User: How can a nanobody grip a site where aromatic and aliphatic side chains lie among polar and charged groups? The target is fibrinogen-like protein A from Antedon mediterranea.

Target sequence: MRDCGDILQYNPSANGGEYVIQPGDGEPEITVYCDMREDGGWMVIQRRQDGSVDFYRNWKKYKEGFGNVNTEFWLGNEQINRLTADGEFELLIEMTDHLNVMKIARYSLFRIGTEDSNYVLTISGYTATLETKVFPASCVNGSCLSQLQWRLVRPHTRHQQ

Starting nanobody: QVQLQESGGGLVQPGGSLRLSCAASGDFSRIGAVGWYRQAPGHQRELVAVKLLGMGLIYTESVKGRFTISRDNARKMVYLQMNSLKPEDTAVYYCNAVDDFFLSFFIGEYGYWGQGTQVTVSS

Computed backbone of the complex, before any changes:
């Protein structure tokens, strides 16, 4: 299985949780958190929820990843590069407040380059969801949010049929 | 809580250089991303440059090779060095700092913003 979309396609009853995937690049397997939804299997690459994990980390930590995939984490720039190197991925940034109001920012293309490129970000195709609720302007440090996560999916594994 | 104040804007000839500065007050240690955005009259605010902790720099295509973002944590400063300025760089430039809870490099409502500094490039 190369990503969470493949896992969900193979087992439509798969639950959200940790899965072992192989991106097909001949490198070791990656453990990812899959968010299994009606529209596809999404790989979670970052989650914030309660501030329990310190994100003020160095280059090595951001390269390797840090935190706990069941709570707060950064997956790691090397792993994100491996996940996004061989295809087009969509990025969805989901933000939820303490009243369970959710906003989504969506990008149709997301890729992180190699370490030699300093993990250069390629991102385009911005669309916002149609939700009309506005988070308070005082939400400047994230205290108004109960969760924020970055999710990846291949467009072809999103259910269209 | 963080407050941001931009400086270094002004009038400059095409081909000239400016260095924008952004002074932060408050707890800068919790800031995970810093950036510069700009807004020309009649246009939406656009990303110019962003520096994320642990990741490389992001520049909009039109400024690559000419602009450089940097961050000095000890002095609580963010800089934008602008070289080879062109008339299309004319805009109000805004400093942005985003808490490490948000790692946002797009126009977001969840960071701290300065009041802006005008850059005008004209002959």
């Amino acid at each position: 299985m190369r990503d969470c979309g493949d896992i969900l396609q193979y087992n439509p009853s798969a639950n959200g949780g940790e899965y072992v995937i192989q991106p097909g690049d001949g490198e070791p397997e990656i453990t990812v958190y899959c968010d299994m939804r009606e529209d596809g299997g999404w790989m979670v690459i970052q989650r914030r929820q309660d501030g329990s994990v310190d994100f003020y980390r160095n280059w090595k930590k951001y390269k390797e990843g840090f935190g706990n995939v069941n709570t707060e984490f950064w997956l790691g720039n090397e792993q994100i590069n491996r996940l996004t190197a061989d295809g087009e991925f969509e990025l969805l940034i989901e933000m939820t407040d303490h009243l369970n109001v959710m906003k989504i920012a969506r990008y149709s293309l997301f890729r992180i380059g190699t370490e030699d490129s300093n993990y250069v970000l390629t991102i385009s195709g911005y669309t916002a969801t149609l939700e009309t609720k506005v988070f308070p302007a005082s939400c400047v440090n994230g205290s108004c949010l109960s969760q924020l996560q970055w999710r990846l999916v291949r467009p072809h594994t999103r259910h269209q049929q | 809580q963080v407050q941001l104040q931009e400086s270094g804007g002004g009038l400059v000839q095409p081909g000239g250089s400016l260095r924008l500065s952004c002074a932060a007050s408050g707890d800068f240690s919790r800031i995970g991303a810093v950036g510069w955005y700009r807004q020309a009259p009649g246009h939406q605010r656009e990303l110019v440059a962003v520096k994320l902790l642990g990741m490389g720099l992001i520049y909009t295509e039109s400024v690559k090779g000419r602009f450089t973002i940097s961050r000095d944590n000890a002095r609580k400063m963010v800089y934008l060095q602008m070289n080879s300025l062109k008339p299309e760089d004319t805009a109000v430039y805004y400093c942005n700092a985003v808490d490490d809870f948000f790692l946002s490099f797009f126009i977001g409502e969840y960071g701290y913003w300065g009041q802006g500094t005008q850059v005008t490039v004209s002959s």

Model: It has to bury greasy surface without stranding polar groups away from water. All structures and outcomes here are computed, not measured. Numbering runs sequentially along each chain, with no antibody scheme.

User: The starting design is the current lead. What does F101Y in CDR3 do?

Model: It is predicted to be neutral and is not kept. Neither design has a reliable binding pose, so the added hydroxyl cannot be assigned a partner.

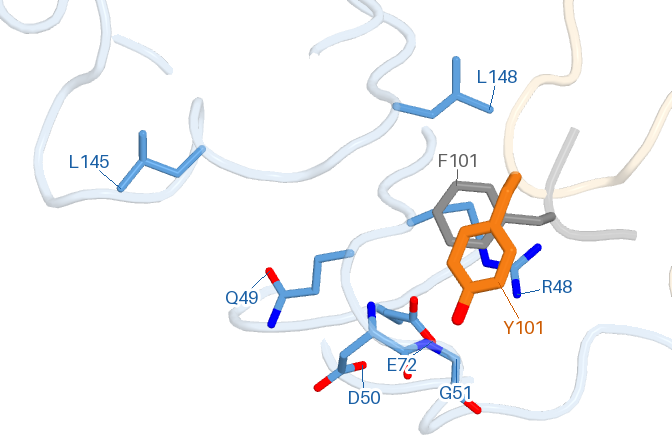
F101Y near target Arg48, Leu145 and Leu148, with the old side chain gray, the new one orange and target residues blue. Throughout, dashed lines are the polar contacts of just the one model drawn; the text follows the consensus of the predictions, so the two can differ.

User: And G56A, in CDR2?

Model: The calculation disfavors it. The binder's placement stays uncertain, so no contact explains the cost of the methyl group.

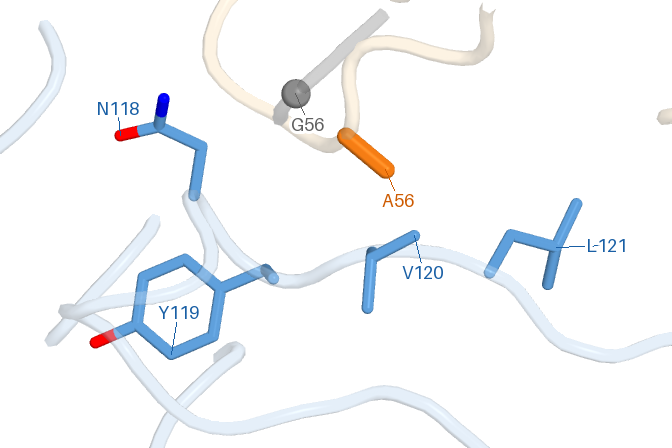
G56A with target Asn118, Tyr119, Val120 and Leu121.

User: What about the larger G56I?

Model: It is predicted to be deleterious. This branched, greasy side chain also leaves the pose unsettled.

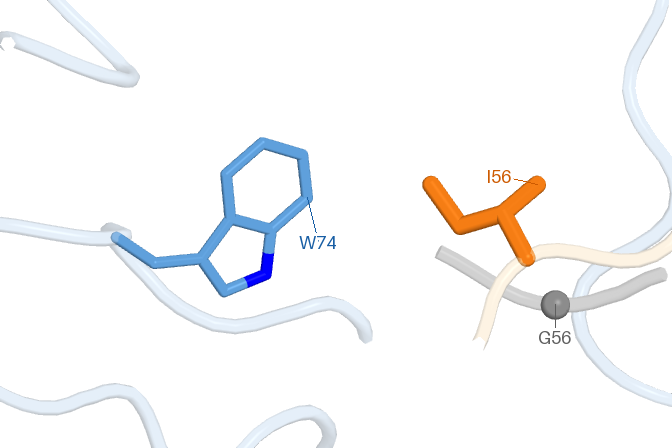
G56I with target Trp74, the old binder laid onto the new pose.

User: How does G54L, in the same loop, fare?

Model: It is disfavored by the calculation. With no dependable pose before or after, the cause is unclear.

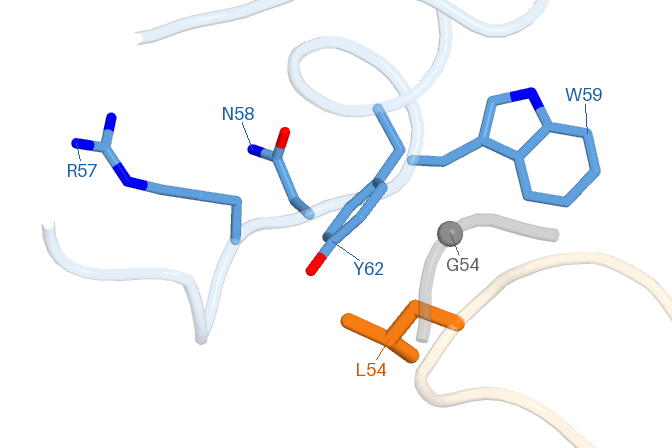
G54L with target Arg57, Asn58, Trp59 and Tyr62.

User: And a charge, with G56D?

Model: That is predicted to be deleterious, again without a trustworthy pose. Small, bulky and acidic replacements all lose here, suggesting that the loop needs glycine's backbone freedom or lack of bulk.

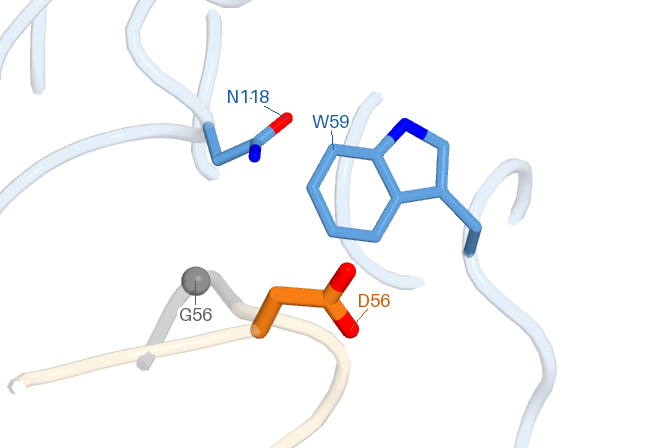
G56D with target Trp59 and Asn118.

User: What happens with M55F in CDR2?

Model: The calculation strongly favors it, and it becomes the current lead. A defined pose appears, with the new ring against target Trp74, Asn77, Ile112, Tyr119 and Leu121. A rigid aromatic plausibly seats in this mostly hydrophobic patch better than flexible methionine.

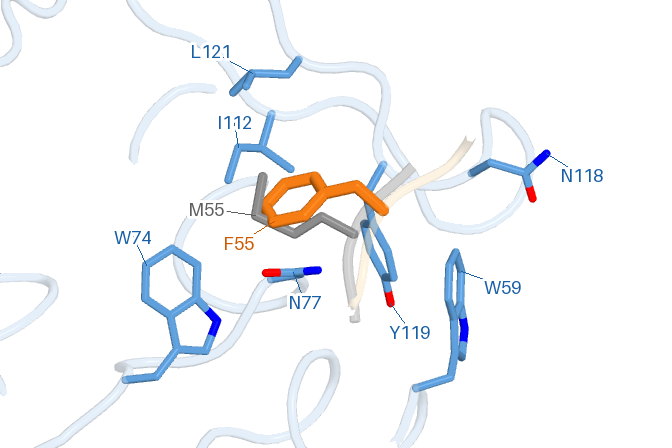
M55F with target Trp74, Asn77, Ile112, Tyr119 and Leu121.

User: What does G54A do beside it?

Model: It is predicted to be strongly deleterious. Alanine keeps glycine's backbone hydrogen bond to target Asn77 and adds contact with target Tyr62. Binder Phe55 loses target Tyr119, but binder Phe105 and Phe106 gain packing, so the contacts hardly explain so large a drop.

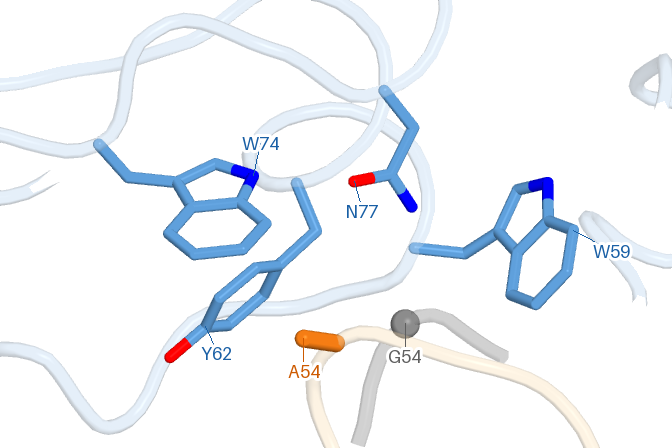
G54A with target Trp59, Tyr62, Trp74 and Asn77.

User: What about F101W+F102W+I107G in CDR3?

Model: The combination is favored by the calculation and becomes the current lead. Binder Phe101 only grazed target Gln46 and Arg48, whereas Trp101 lies against target Tyr62, Trp74 and Trp150 and hydrogen-bonds to Tyr62. Binder residue 102 keeps target Leu148 and trades Cys139 and Leu145 for Arg48, Phe55 and Trp150. Binder residue 107 swaps packing against target Tyr107 for a backbone hydrogen bond to target Tyr126.

The pose shifts, and binder Asp100 loses its salt bridge to target Arg48. Broad indole rings plausibly suit this aromatic surface, but the variant cannot divide the credit among its substitutions.

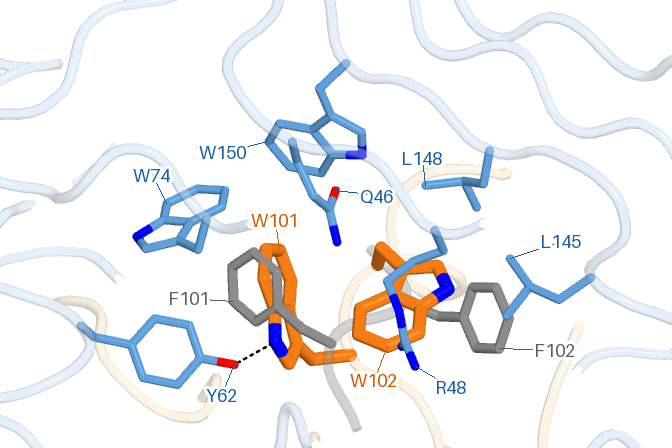
F101W+F102W with target Arg48, Tyr62, Trp74, Leu148 and Trp150.

User: How does F105H in CDR3 compare?

Model: The calculation strongly disfavors it. Binder Phe105 sits among target Ile93, Tyr107, Leu121, Ile123 and Trp150, its backbone hydrogen-bonded to Tyr107. Histidine still bonds to Tyr107 but loses Leu121 and Ile123, and the pose moves. A smaller, polar ring probably fits this greasy pocket poorly.

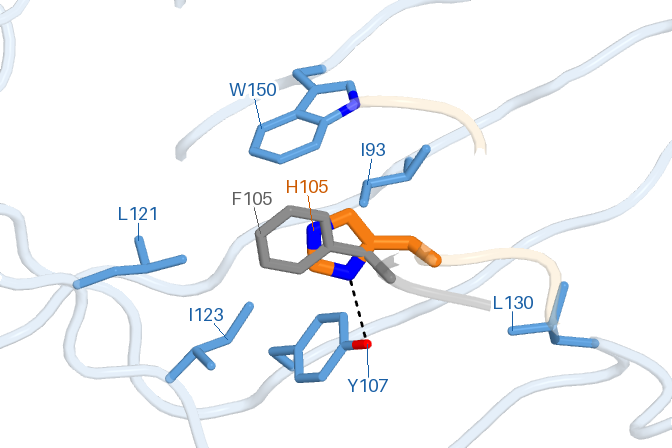
F105H with target Ile93, Tyr107, Leu121, Ile123 and Trp150.

User: And W101L?

Model: It is predicted to be deleterious. Leucine merely brushes target Tyr62, giving up the hydrogen bond and the aromatic packing. Binder Asp100 regains its salt bridge to target Arg48, which apparently does not compensate.

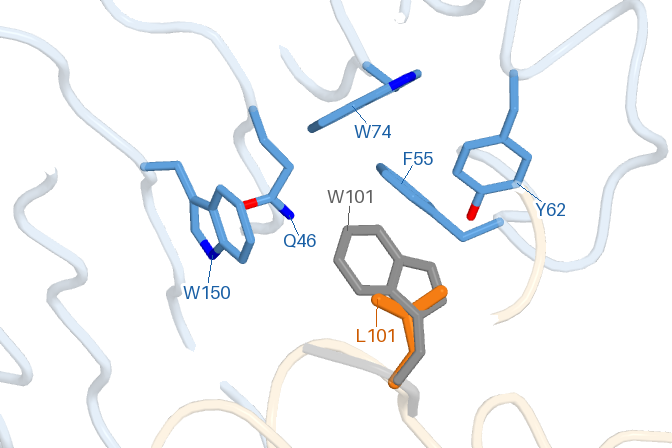
W101L with target Tyr62, Trp74 and Trp150.

User: What does G54A do in the current lead?

Model: Here it is predicted to be neutral and is not kept. Alanine again holds the backbone bond to target Asn77 and meets target Tyr62, while binder Phe55 exchanges target Leu121 for Trp150. Its effect evidently depends on the rest of the binder.

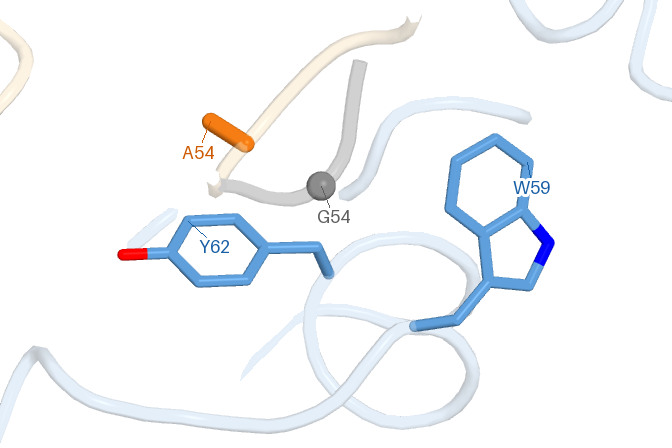
G54A with target Trp59 and Tyr62.

User: What about G107S?

Model: The calculation disfavors it. Serine loses glycine's backbone hydrogen bond to target Tyr126. Binder Leu103 also leaves target Met95, and binder Tyr110 leaves target Lys103, despite new contacts elsewhere. Glycine may permit a loop shape that serine resists.

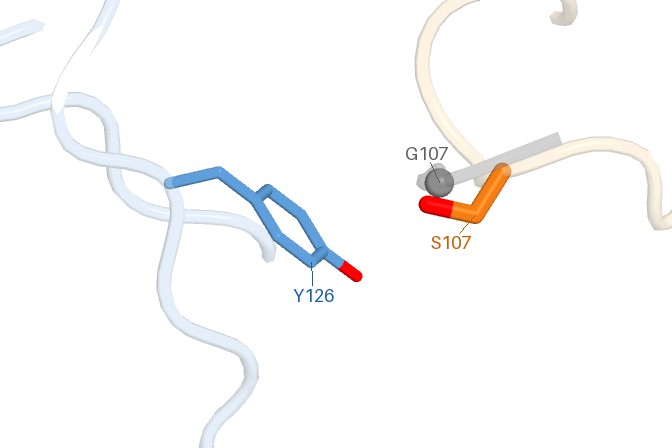
G107S with target Tyr126.

User: And L53H+F55M+F105W, across CDR2 and CDR3?

Model: Together they are predicted to be deleterious. Binder His53 loses leucine's contact with target Tyr62, though it hydrogen-bonds to the backbone of target Arg57. Binder Met55 loses target Asn77 and Ile112, and the backbone bond between binder Gly56 and target Asn118 disappears. Binder Trp105 keeps phenylalanine's contacts and adds target Leu91 and Phe110. The CDR2 losses may outweigh that gain, but no substitution can be blamed alone.

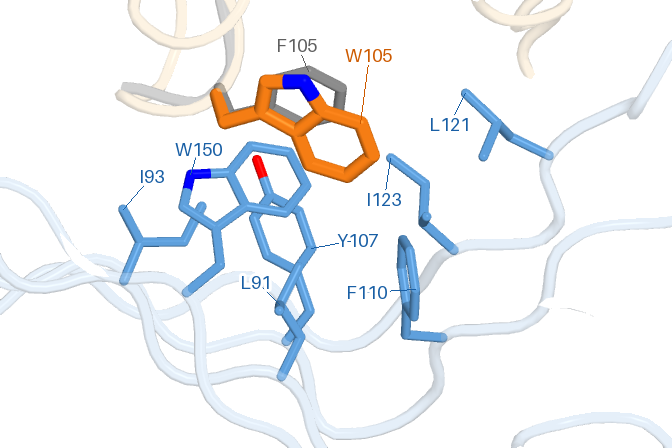
F105W with target Leu91, Ile93, Tyr107, Phe110 and Trp150.

User: Does the charge reversal D99R in CDR3 matter?

Model: It is predicted to be neutral, so the current lead stays. Neither side chain makes a lasting contact with the target, which probably explains the indifference.

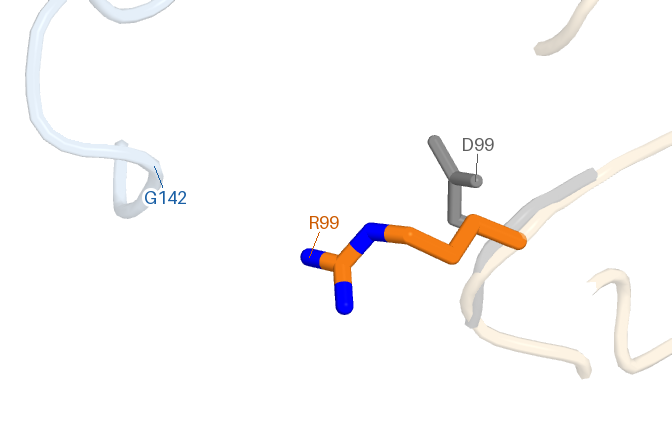
D99R with target Gly142.

User: How does F106V fare?

Model: It is disfavored by the calculation. Binder Phe106 covers target Ile93, Met95, Lys103 and Ala105, while valine only skims Ile93 and Ala105. Neighboring binder residues lose their hold too, including the Gly107 bond to target Tyr126. Valine seems too short to span these strands.

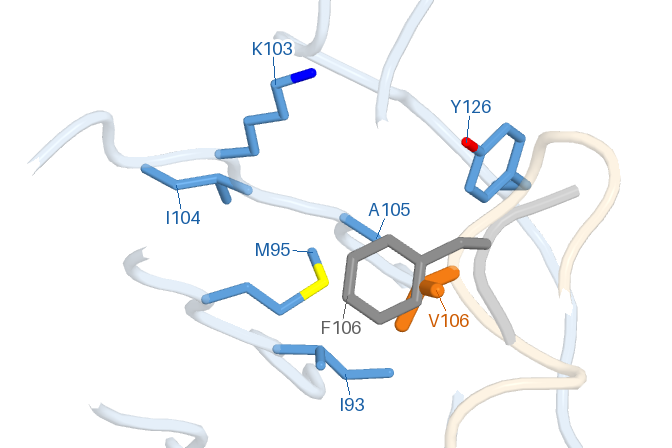
F106V with target Ile93, Met95, Lys103 and Ala105.

User: What about W101F?

Model: It is predicted to be deleterious. Phenylalanine keeps target Trp150 but loses Tyr62 and Trp74, along with the hydrogen bond. Taken with the leucine variant, this suggests that tryptophan's breadth and NH donor earn its place.

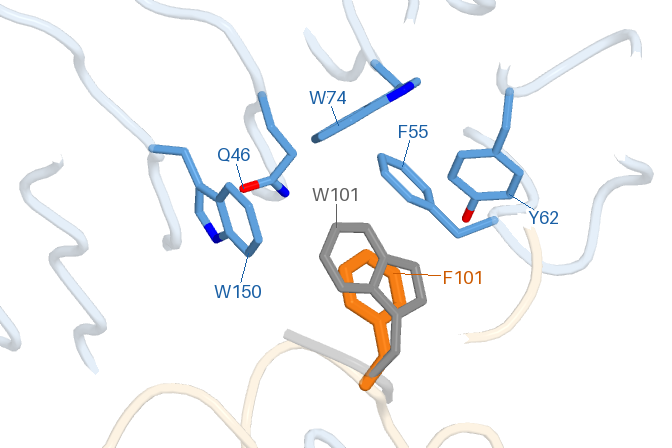
W101F with target Tyr62, Trp74 and Trp150.

User: And G54E?

Model: The calculation favors it, making it the current lead. Glutamate gives up the backbone bond to target Asn77 and only lightly touches target Asn58 and Trp59. Binder Leu57 gains target Val120, but binder Phe55 loses target Trp74 and Leu121, and binder Gly56 loses its bond to target Asn118. CDR2 appears to resettle, though these contacts do not explain the improvement.

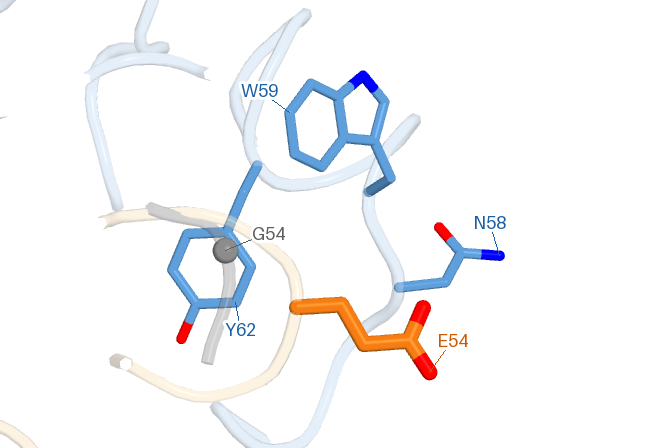
G54E with target Asn58, Trp59 and Tyr62.

User: What does S104F in CDR3 do?

Model: It is predicted to be deleterious. Serine has no stable target contact, phenylalanine just grazes target Ile123, and binder Leu57 loses target Val120. The ring seems to add bulk without finding a pocket.

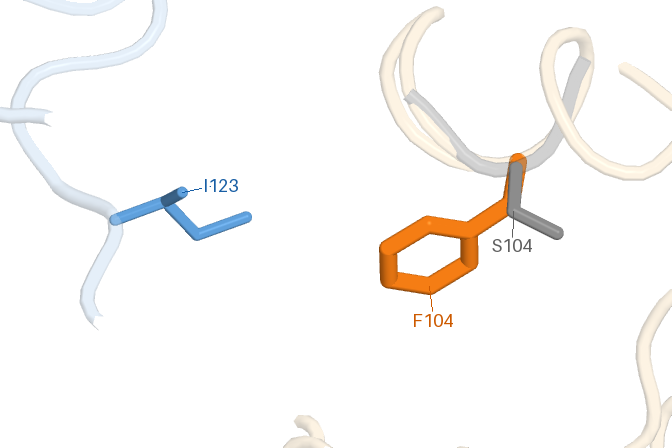
S104F with target Ile123.

User: Which design is best overall?

Model: The one carrying G54E+M55F+F101W+F102W+I107G. The calculation strongly favors it over the start and models its interface with confidence.

Final nanobody: QVQLQESGGGLVQPGGSLRLSCAASGDFSRIGAVGWYRQAPGHQRELVAVKLLEFGLIYTESVKGRFTISRDNARKMVYLQMNSLKPEDTAVYYCNAVDDWWLSFFGGEYGYWGQGTQVTVSS

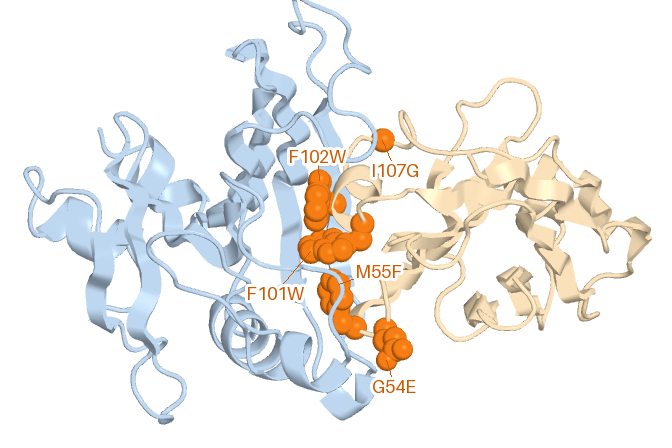
The whole final complex, with the target pale blue, the binder pale orange and side chains that differ from the start as orange spheres.

User: What does this target want from a binder?

Model: The predictions favor large hydrophobic rings in CDR3. Binder Trp101 covers target Tyr62, Trp74 and Trp150 and hydrogen-bonds to Tyr62, with binder Trp102 alongside on target Phe55, Leu148 and Trp150. Binder Phe105 fills the pocket around target Ile93, Leu121 and Ile123, and binder Phe106 spans target Ile93, Met95 and Ala105.

In CDR2, they favor phenylalanine at 55, which ends up against target Tyr62, and glutamate at 54, for unclear reasons. Glycine is preferred at binder 107 and, in the starting design, at 56. Salt bridges from binder Arg30 to target Asp54 and binder Glu109 to target Lys103 accompany this core, though no variant tests them.

The predictions argue against smaller side chains at binder 101 or 106, a small polar ring at 105, and a bulky ring at 104, where there is little to bury.